The target is a DUF2087 domain-containing protein from Arthrobacter terrae.

Target sequence: MLTGIPRNAADRDEVLAHLVIRLFGTEDVLSEPEVNRLLSTVTADVPTLRRALVDFAFLRRDRDGSLYWRTA

Starting nanobody, numbered sequentially rather than by an antibody scheme: EVQLVESGGGLVQPGGSLRLSCAASGSISSINAMAWYRQAPGKGRELVAGIIRSGFTRYADSVKGRFTISRDNAKNTLYLQMNSLRPEDTAVYYCAFDDPAYRGYGEWAYWGQGTLVTVSS

Computed backbone of the complex, before any changes:
Amino acid sequence: MLTGIPRNAADRDEVLAHLVIRLFGTEDVLSEPEVNRLLSTVTADVPTLRRALVDFAFLRRDRDGSLYWRTA
Amino acid sequence: EVQLVESGGGLVQPGGSLRLSCAASGSISSINAMAWYRQAPGKGRELVAGIIRSGFTRYADSVKGRFTISRDNAKNTLYLQMNSLRPEDTAVYYCAFDDPAYRGYGEWAYWGQGTLVTVSS
């Protein structure tokens, strides 16, 4: 269970890249509830991890979270 | 700068079909995701269908089995084939494209101007 996201950019990117590859397929086109379900298997703080994956360009989404896709 | 122009909207009877097109001013082969949205009068804009670069698609539950999203990279065009149309499908339909270089959070990089679809007896 992930307890925090590293502040160092290289360590952060390594953790996020590992998680995105483990949890999301390159073929996945997901809603926000589906993303949340997958993230809940690795963190208690789903909103923080979801935001980080988008902010650091491992996932992209539309404005209301109807569509998520992997970009890394 | 990419410009998007929708076409193919119009008036159709329930049960009818329409094919919407969204023509891009540049190549779409490198675009990671494209989608159709719709907005009915007095309602918020909602996702209808999305397609990602690998070709996998996602549909709103209300349109599954009736609508098909597709793209043609040679023509730089996104399509929405709309079959078995119902009055509740009446809306302005918009296309939206991602851009790999665009950094906006939760924002599509480009939007079309919209094409009106009216389904009425």
């Amino acid at each position: 269970m992930l307890t925090g996201i590293p502040r160092n950019a290289a360590d952060r990117d390594e953790v996020l890249a590992h998680l995105v590859i483990r949890l999301f397929g390159t073929e996945d086109v997901l809603s926000e509830p589906e993303v949340n379900r997958l993230l809940s298997t690795v963190t208690a703080d789903v909103p923080t991890l979801r935001r980080a994956l988008v902010d650091f360009a491992f996932l992209r989404r539309d404005r209301d979270g109807s569509l998520y896709w992997r970009t890394a | 700068e990419v410009q998007l122009v929708e076409s193919g909207g119009g008036l159709v009877q329930p049960g009818g079909s329409l094919r919407l097109s969204c023509a891009a001013s540049g190549s779409i082969s490198s675009i990671n995701a494209m989608a159709w949205y719709r907005q009915a009068p007095g309602k918020g804009r909602e996702l209808v269908a999305g397609i990602i670069r690998s070709g996998f698609t996602r549909y709103a539950d209300s349109v599954k089995g009736r609508f098909t999203i597709s793209r043609d990279n040679a023509k730089n065009t996104l399509y929405l084939q709309m079959n078995s149309l119902r009055p509740e499908d009446t809306a302005v339909y918009y296309c939206a494209f991602d851009d790999p270089a665009y950094r906006g959070y939760g924002e599509w990089a480009y939007w079309g101007q919209g094409t009106l679809v009216t389904v009425s007896s």

None of these binders has been made or assayed; every structure and binding effect is a prediction.

## Step 1: positions 32, 33 and 100

The nanobody takes N to D at position 32, A to L at position 33 and P to L at position 100. Together they are expected to hurt. Binder A33 originally rests against target W69, with N32 grazing it, but the variant cannot be placed reliably, so contacts offer no explanation.

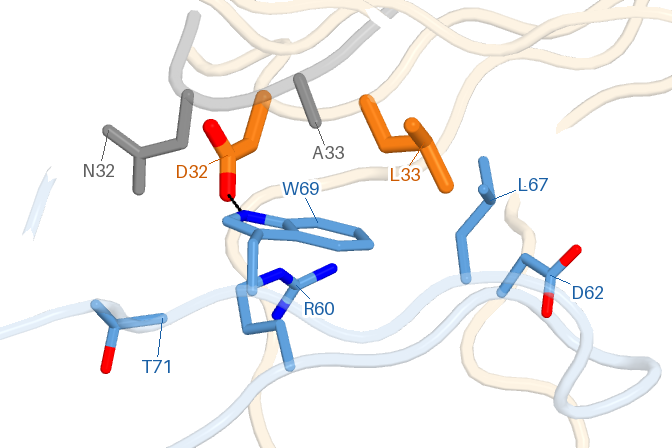
A33L and N32D near target R60, L67 and W69, with old side chains gray, new ones orange and target residues blue. Here and below, any dashes link polar atoms that lie close in one sampled model; some don't hold up in repeat predictions, and the text doesn't count them.

## Step 2: positions 56 and 105

With F to Y at position 56 and Y to F at position 105, computed binding goes down. In the baseline, the first ring lies against target E27 and the second against target R51 and V54. Each mutation only adds or removes a hydroxyl, yet the docking becomes uncertain.

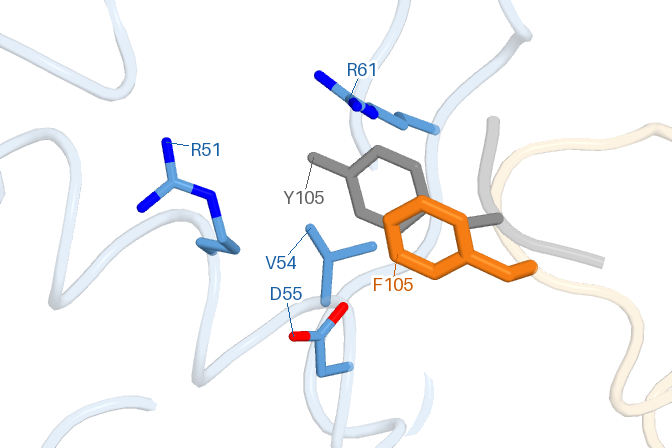
Y105F beside target R51, V54 and R61.

## Step 3: positions 33 and 105

A to L at position 33 with Y to S at position 105 underperforms in silico. Serine removes the ring that met target R51 and V54, while leucine adds bulk near target W69. Without a dependable model, neither can be singled out.

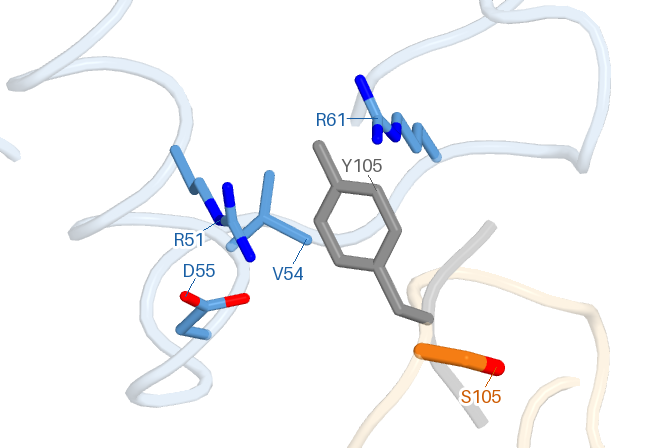
Y105S beside target R51, V54 and R61.

## Step 4: positions 101, 104 and 109

A to R at position 101, G to D at position 104 and A to I at position 109 are computed to be unfavorable. Of these CDR3 residues, only G104 had a steady contact, a backbone hydrogen bond to target R60. The variant's placement is unresolved, and the starting design remains the baseline.

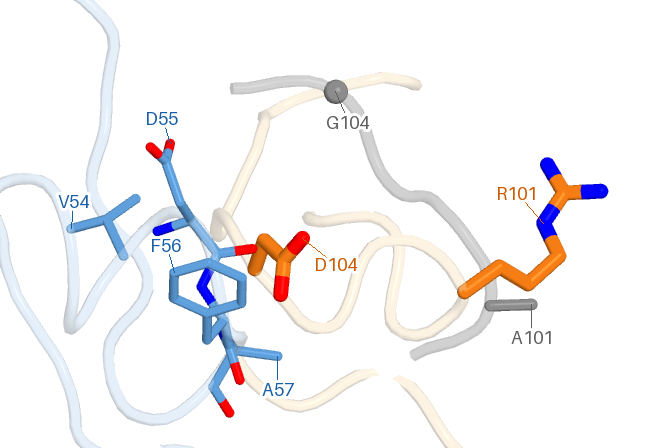
G104D and A101R overlaid on the earlier pose, near target V54 and D55.

## Step 5: positions 33 and 56

Combining A to L at position 33 with F to G at position 56 is expected to give a stronger binder, which becomes the baseline. Leucine keeps the contact with target W69 and also reaches target V29, plausibly covering more hydrophobic surface. Glycine gives up the ring against target E27. Since L33 also appears in two losing variants, its companions evidently matter.

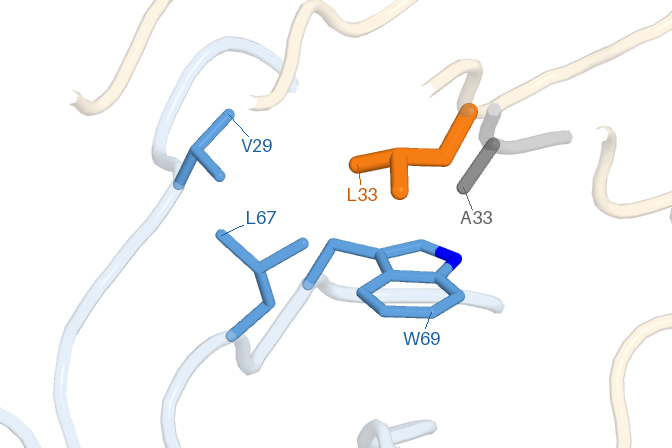
A33L with target V29, L67 and W69.

## Step 6: positions 50 and 54

G to S at position 50 and S to P at position 54 are expected to hurt. Serine at 50 makes only glancing contacts, and proline settles against target E27. Meanwhile binder I52 loses target W69, and binder R58 loses target L30 and S31, perhaps because a stiffer CDR2 fits less well.

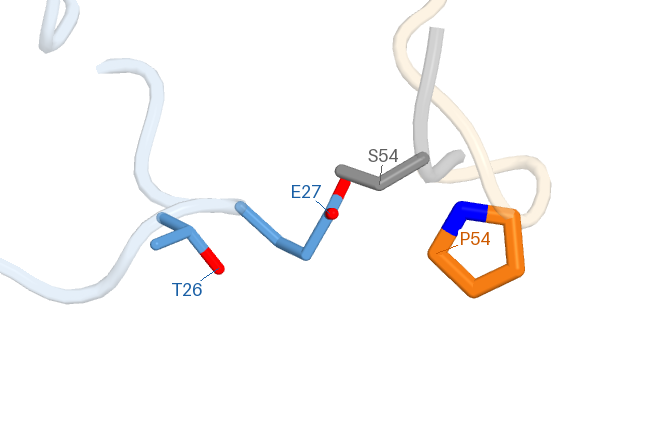
S54P near target T26 and E27.

## Step 7: positions 32, 100 and 104

Next come N to D at position 32, P to L at position 100 and G to N at position 104. Computed binding goes up, and all three are carried forward. Binder D32 turns a glancing contact into a hydrogen bond with target W69, whose indole NH suits a carboxylate. Binder L100 lies along target R60, where proline had no steady contact, while N104, like glycine, only brushes it.

The binder's D99 backbone also gains a hydrogen bond to target R60, and its L33 trades target V29 for L67. D32 and L100 both lost in step 1, so context seems to count.

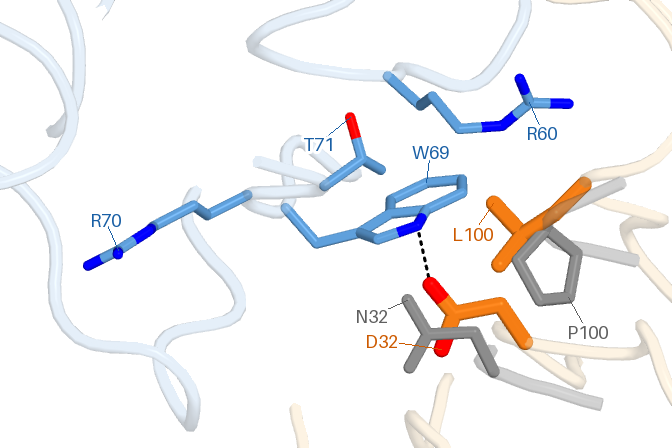
N32D and P100L with target R60 and W69.

## Step 8: positions 32, 98 and 102

D to I at position 32, D to P at position 98 and Y to I at position 102 give what is expected to be a much weaker binder. No credible complex emerges. The aspartates supplied the hydrogen bond to target W69 and a salt bridge with target R60, which neither replacement side chain can make.

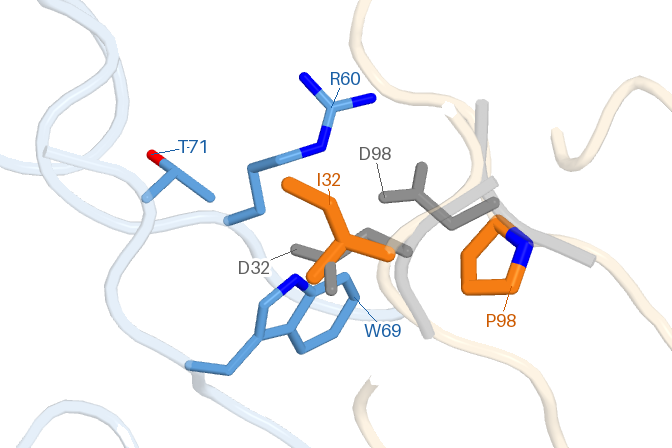
D98P and D32I overlaid on the earlier pose, near target R60 and W69.

## Step 9: positions 105 and 108

Y to R at position 105 with W to L at position 108 outperforms the baseline in silico by a wide margin, and replaces it. The contacts at these sites do not explain the gain: arginine finds no steady partner, and leucine is only loosely in contact, whereas tryptophan pressed against target D62 and L67.

In the new baseline, binder N104 lies against target R60 and R61, hydrogen-bonding to the R61 backbone, and binder E107 forms a salt bridge with target R63. Shedding two large rings may let CDR3 sit better.

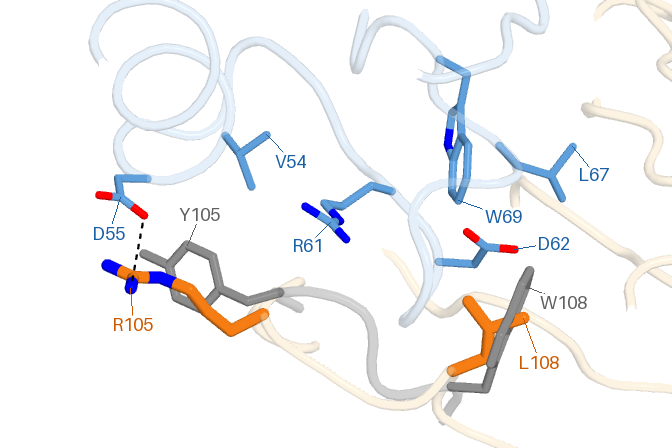
Y105R and W108L with target R61, D62, L67 and W69.

## Step 10: positions 56, 104 and 108

G to A at position 56, N to V at position 104 and L to F at position 108 are expected to hurt badly. Alanine meets target E27, and phenylalanine meets target D62 and W69. Valine, however, has no side-chain amide and loses asparagine's hold on target R60 and R61. Binder S54 also loses its hydrogen bond to the target's T26 backbone. The added packing apparently does not compensate.

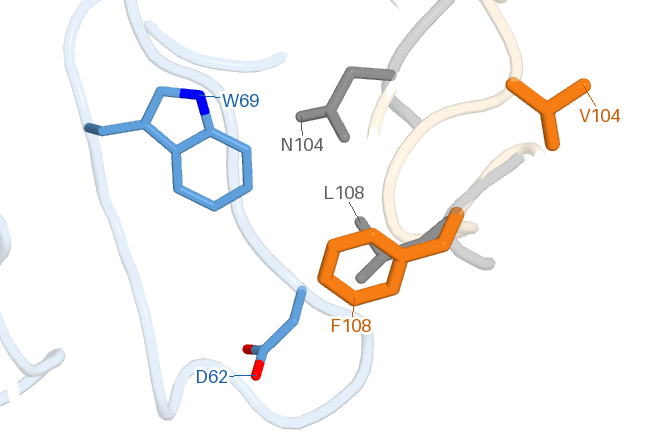
N104V and L108F near target D62 and W69, with the old binder overlaid on the new pose.

## Step 11: positions 58 and 107

Computed binding drops sharply with R to M at position 58 and E to Q at position 107. Binder R58 stretched across target V29, L30, S31 and L67 and paired with target E34, while binder E107 paired with target R63. Removing both salt bridges could explain why no clear binding mode remains.

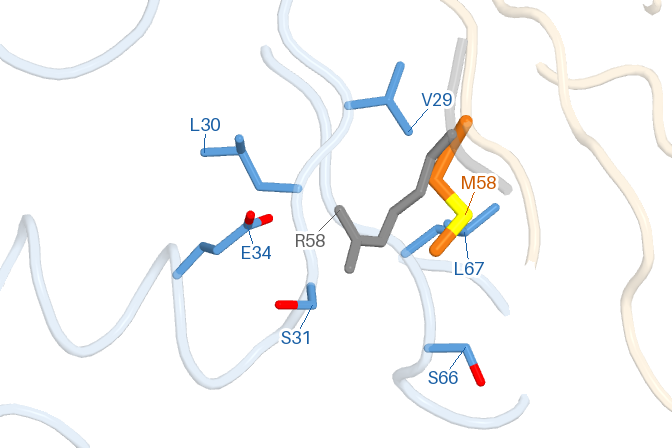
R58M near target V29, L30, S31 and E34.

## Step 12: positions 52 and 54

I to P at position 52 plus S to T at position 54 is computed to be strongly unfavorable. Threonine preserves the hydrogen bond to target T26, and proline keeps target V29 and W69 but loses E27. Farther away, binder N104 loses its bond to target R61, so the cost may extend beyond CDR2.

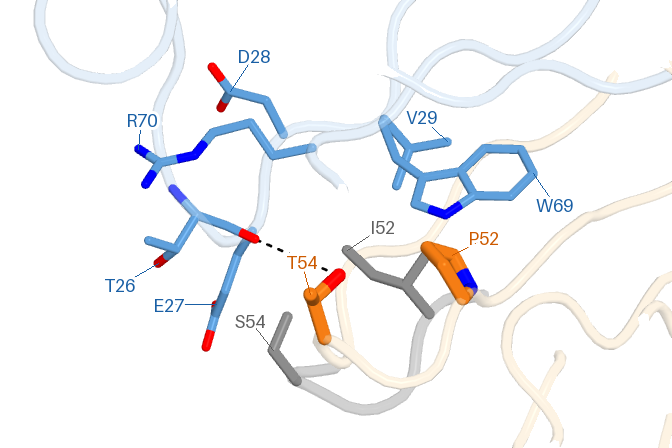
I52P and S54T with target T26, E27, V29 and W69.

## Step 13: positions 52 and 105

I to W at position 52 and R to M at position 105 underperform heavily in silico. Isoleucine fitted among target E27, V29 and W69, where tryptophan may be too large, and the arginine had no steady contact to lose. Crowding is only a guess, as the modelled complex is unreliable.

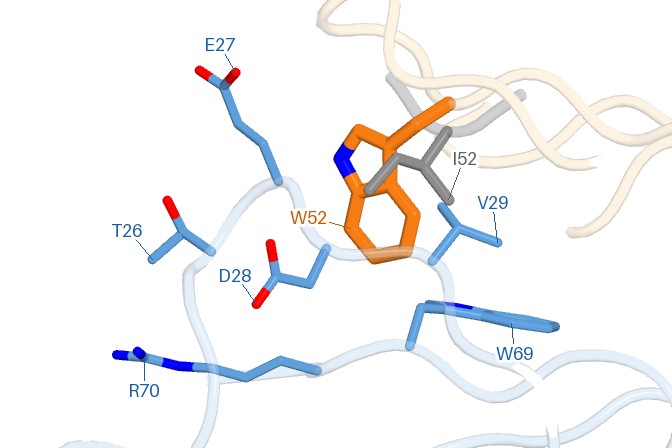
I52W near target E27, V29 and W69.

## Step 14: positions 56 and 104

With G to R at position 56 and N to W at position 104, the nanobody is expected to bind far more weakly. Arginine gains a salt bridge with target E27, and tryptophan spreads over target R60, R61 and D62. Yet the hydrogen bonds to the target's R61 and T26 backbones disappear, and binder I52 leaves target W69. Bulk seems to come at the expense of fit.

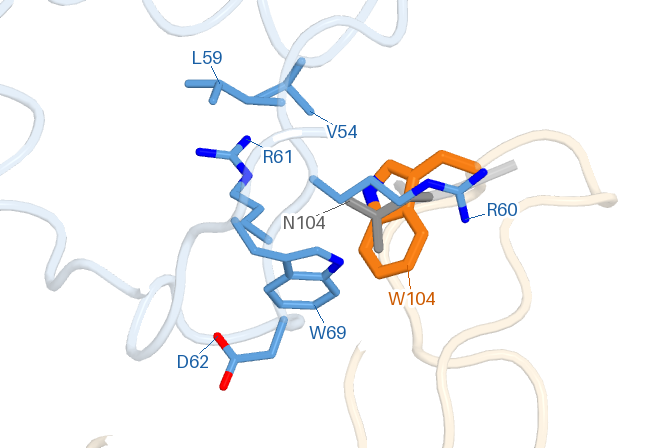
N104W with target R60, R61 and D62.

## Step 15: positions 104 and 107

N to G at position 104 and E to G at position 107 send computed binding steeply down. The bond to the target's R61 backbone and the salt bridge with target R63 both vanish, probably leaving this end of CDR3 poorly anchored.

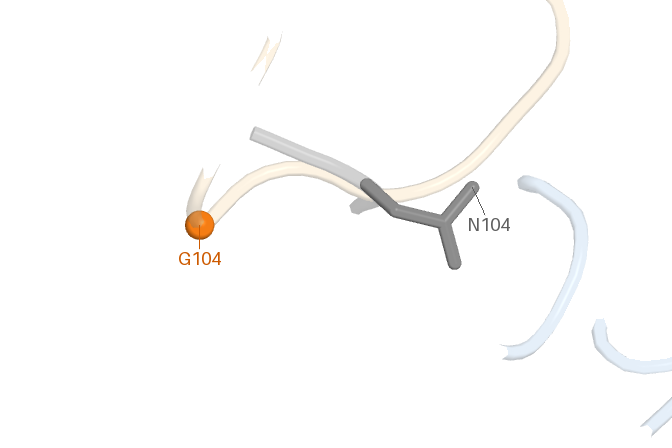
N104G, with the old binder overlaid on the new pose and no target residue close enough to draw.

## Step 16: positions 50 and 56

G to R at position 50 with G to S at position 56 is computed to be very unfavorable. The first glycine skimmed target L67, the second target E27 and V29. There may be no room for arginine beside that leucine, though the docking is too uncertain to tell.

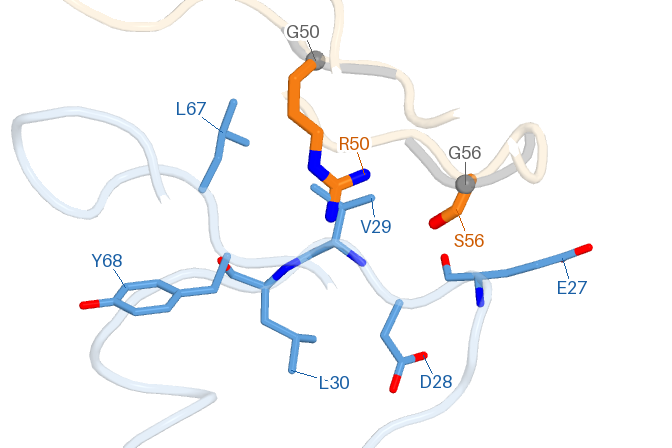
G50R and G56S overlaid on the earlier pose, near target E27, V29 and L67.

## Step 17: positions 35, 105 and 107

A to S at position 35, R to I at position 105 and E to D at position 107 are expected to hurt considerably. Serine loses a faint contact with target L67, and isoleucine gains one with target R61, but binder N104 loses its bond there. Aspartate keeps the charge without the salt bridge to target R63, suggesting that reach matters.

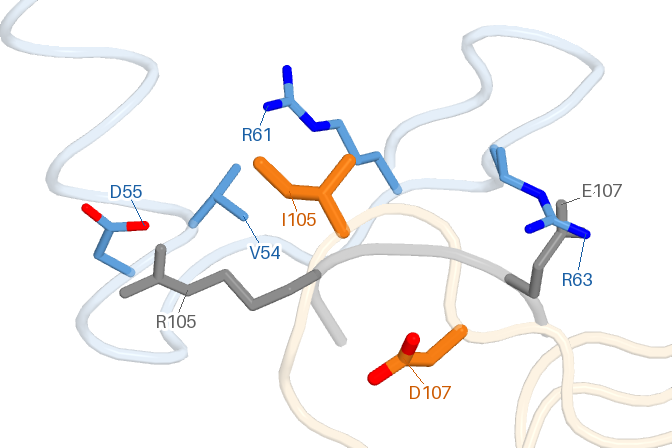
R105I and E107D near target R61 and R63.

## Step 18: positions 98 and 102

For D to N at position 98 and Y to K at position 102, computed binding falls a long way. The binder shifts, and both the salt bridge and the backbone hydrogen bond from these positions to target R60 are lost. Binder D32 pairs with that arginine instead, apparently a poor substitute.

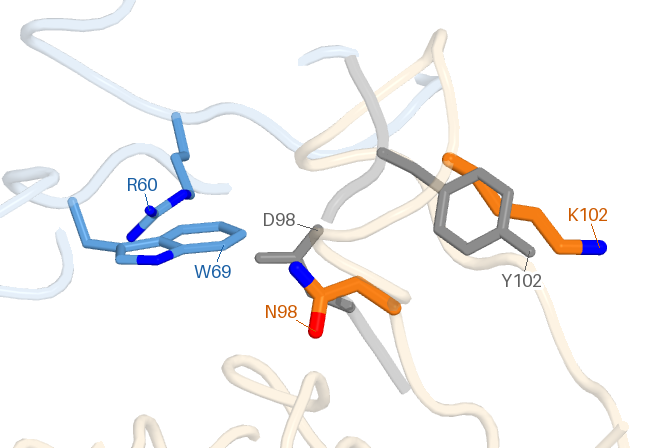
D98N and Y102K near target R60 and W69.

## Step 19: positions 32 and 98

D to I at position 32 and D to I at position 98 are expected to yield a far weaker binder. As in step 8, there is no trustworthy complex. Binder Y102 is untouched this time, so replacing just the two aspartates facing target W69 and R60 is enough to do the damage.

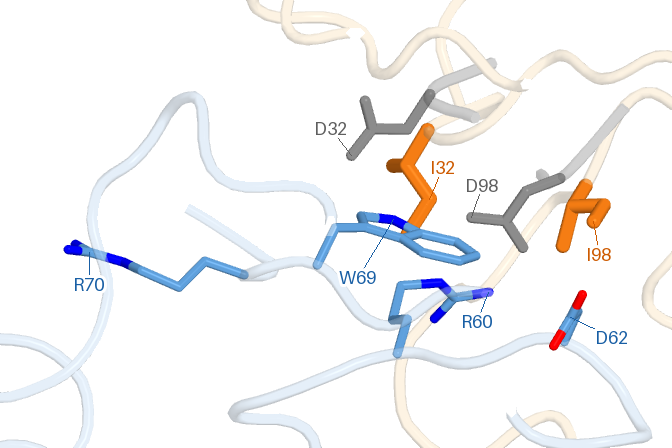
D98I and D32I overlaid on the earlier pose, near target R60 and W69.

## What the target wants

The best design overall comes from step 9. It is confidently placed and expected to be a much stronger binder than the start, carrying D32, L33, G56, L100, N104, R105 and L108.

Final sequence: EVQLVESGGGLVQPGGSLRLSCAASGSISSIDLMAWYRQAPGKGRELVAGIIRSGGTRYADSVKGRFTISRDNAKNTLYLQMNSLRPEDTAVYYCAFDDLAYRNRGELAYWGQGTLVTVSS

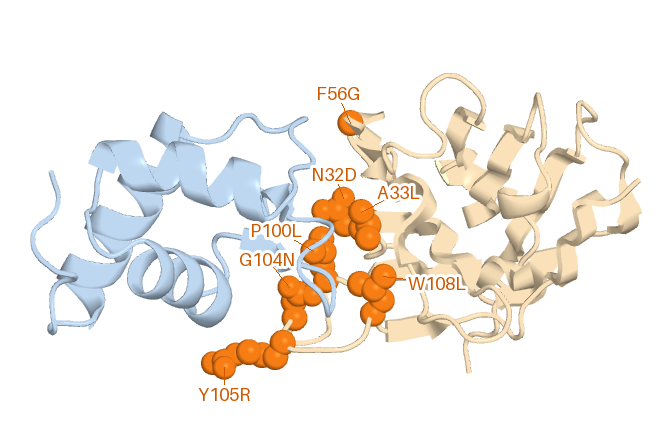
The final complex, with the target pale blue, the binder pale orange and side chains that differ from the start as orange spheres.

The predictions favor a binder built around target R60 and W69. Binder D98 supplies the charge for R60, L100 lies along it, and the backbones of D99 and Y102 hydrogen-bond to it. Binder D32 accepts a hydrogen bond from W69, while the aliphatic L33 and I52 cover the hydrophobic patch formed by target V29, L67 and W69.

Around that center, they favor polar side chains of the right length: binder R58 for target E34, E107 for target R63, N104 for the target's R61 backbone and S54 for its T26 backbone. In the binder's framework, Y37 hydrogen-bonds to target D62 and L47 meets target L67, though neither was varied.

The predictions argue against neutralizing the binder's salt bridges, putting proline at 52, 54 or 98, enlarging the glycines at 50 and 56, or adding large rings at 52, 104 and 108, even when new contacts appear. Every mutation was tried alongside others, so these single-position preferences remain inferences.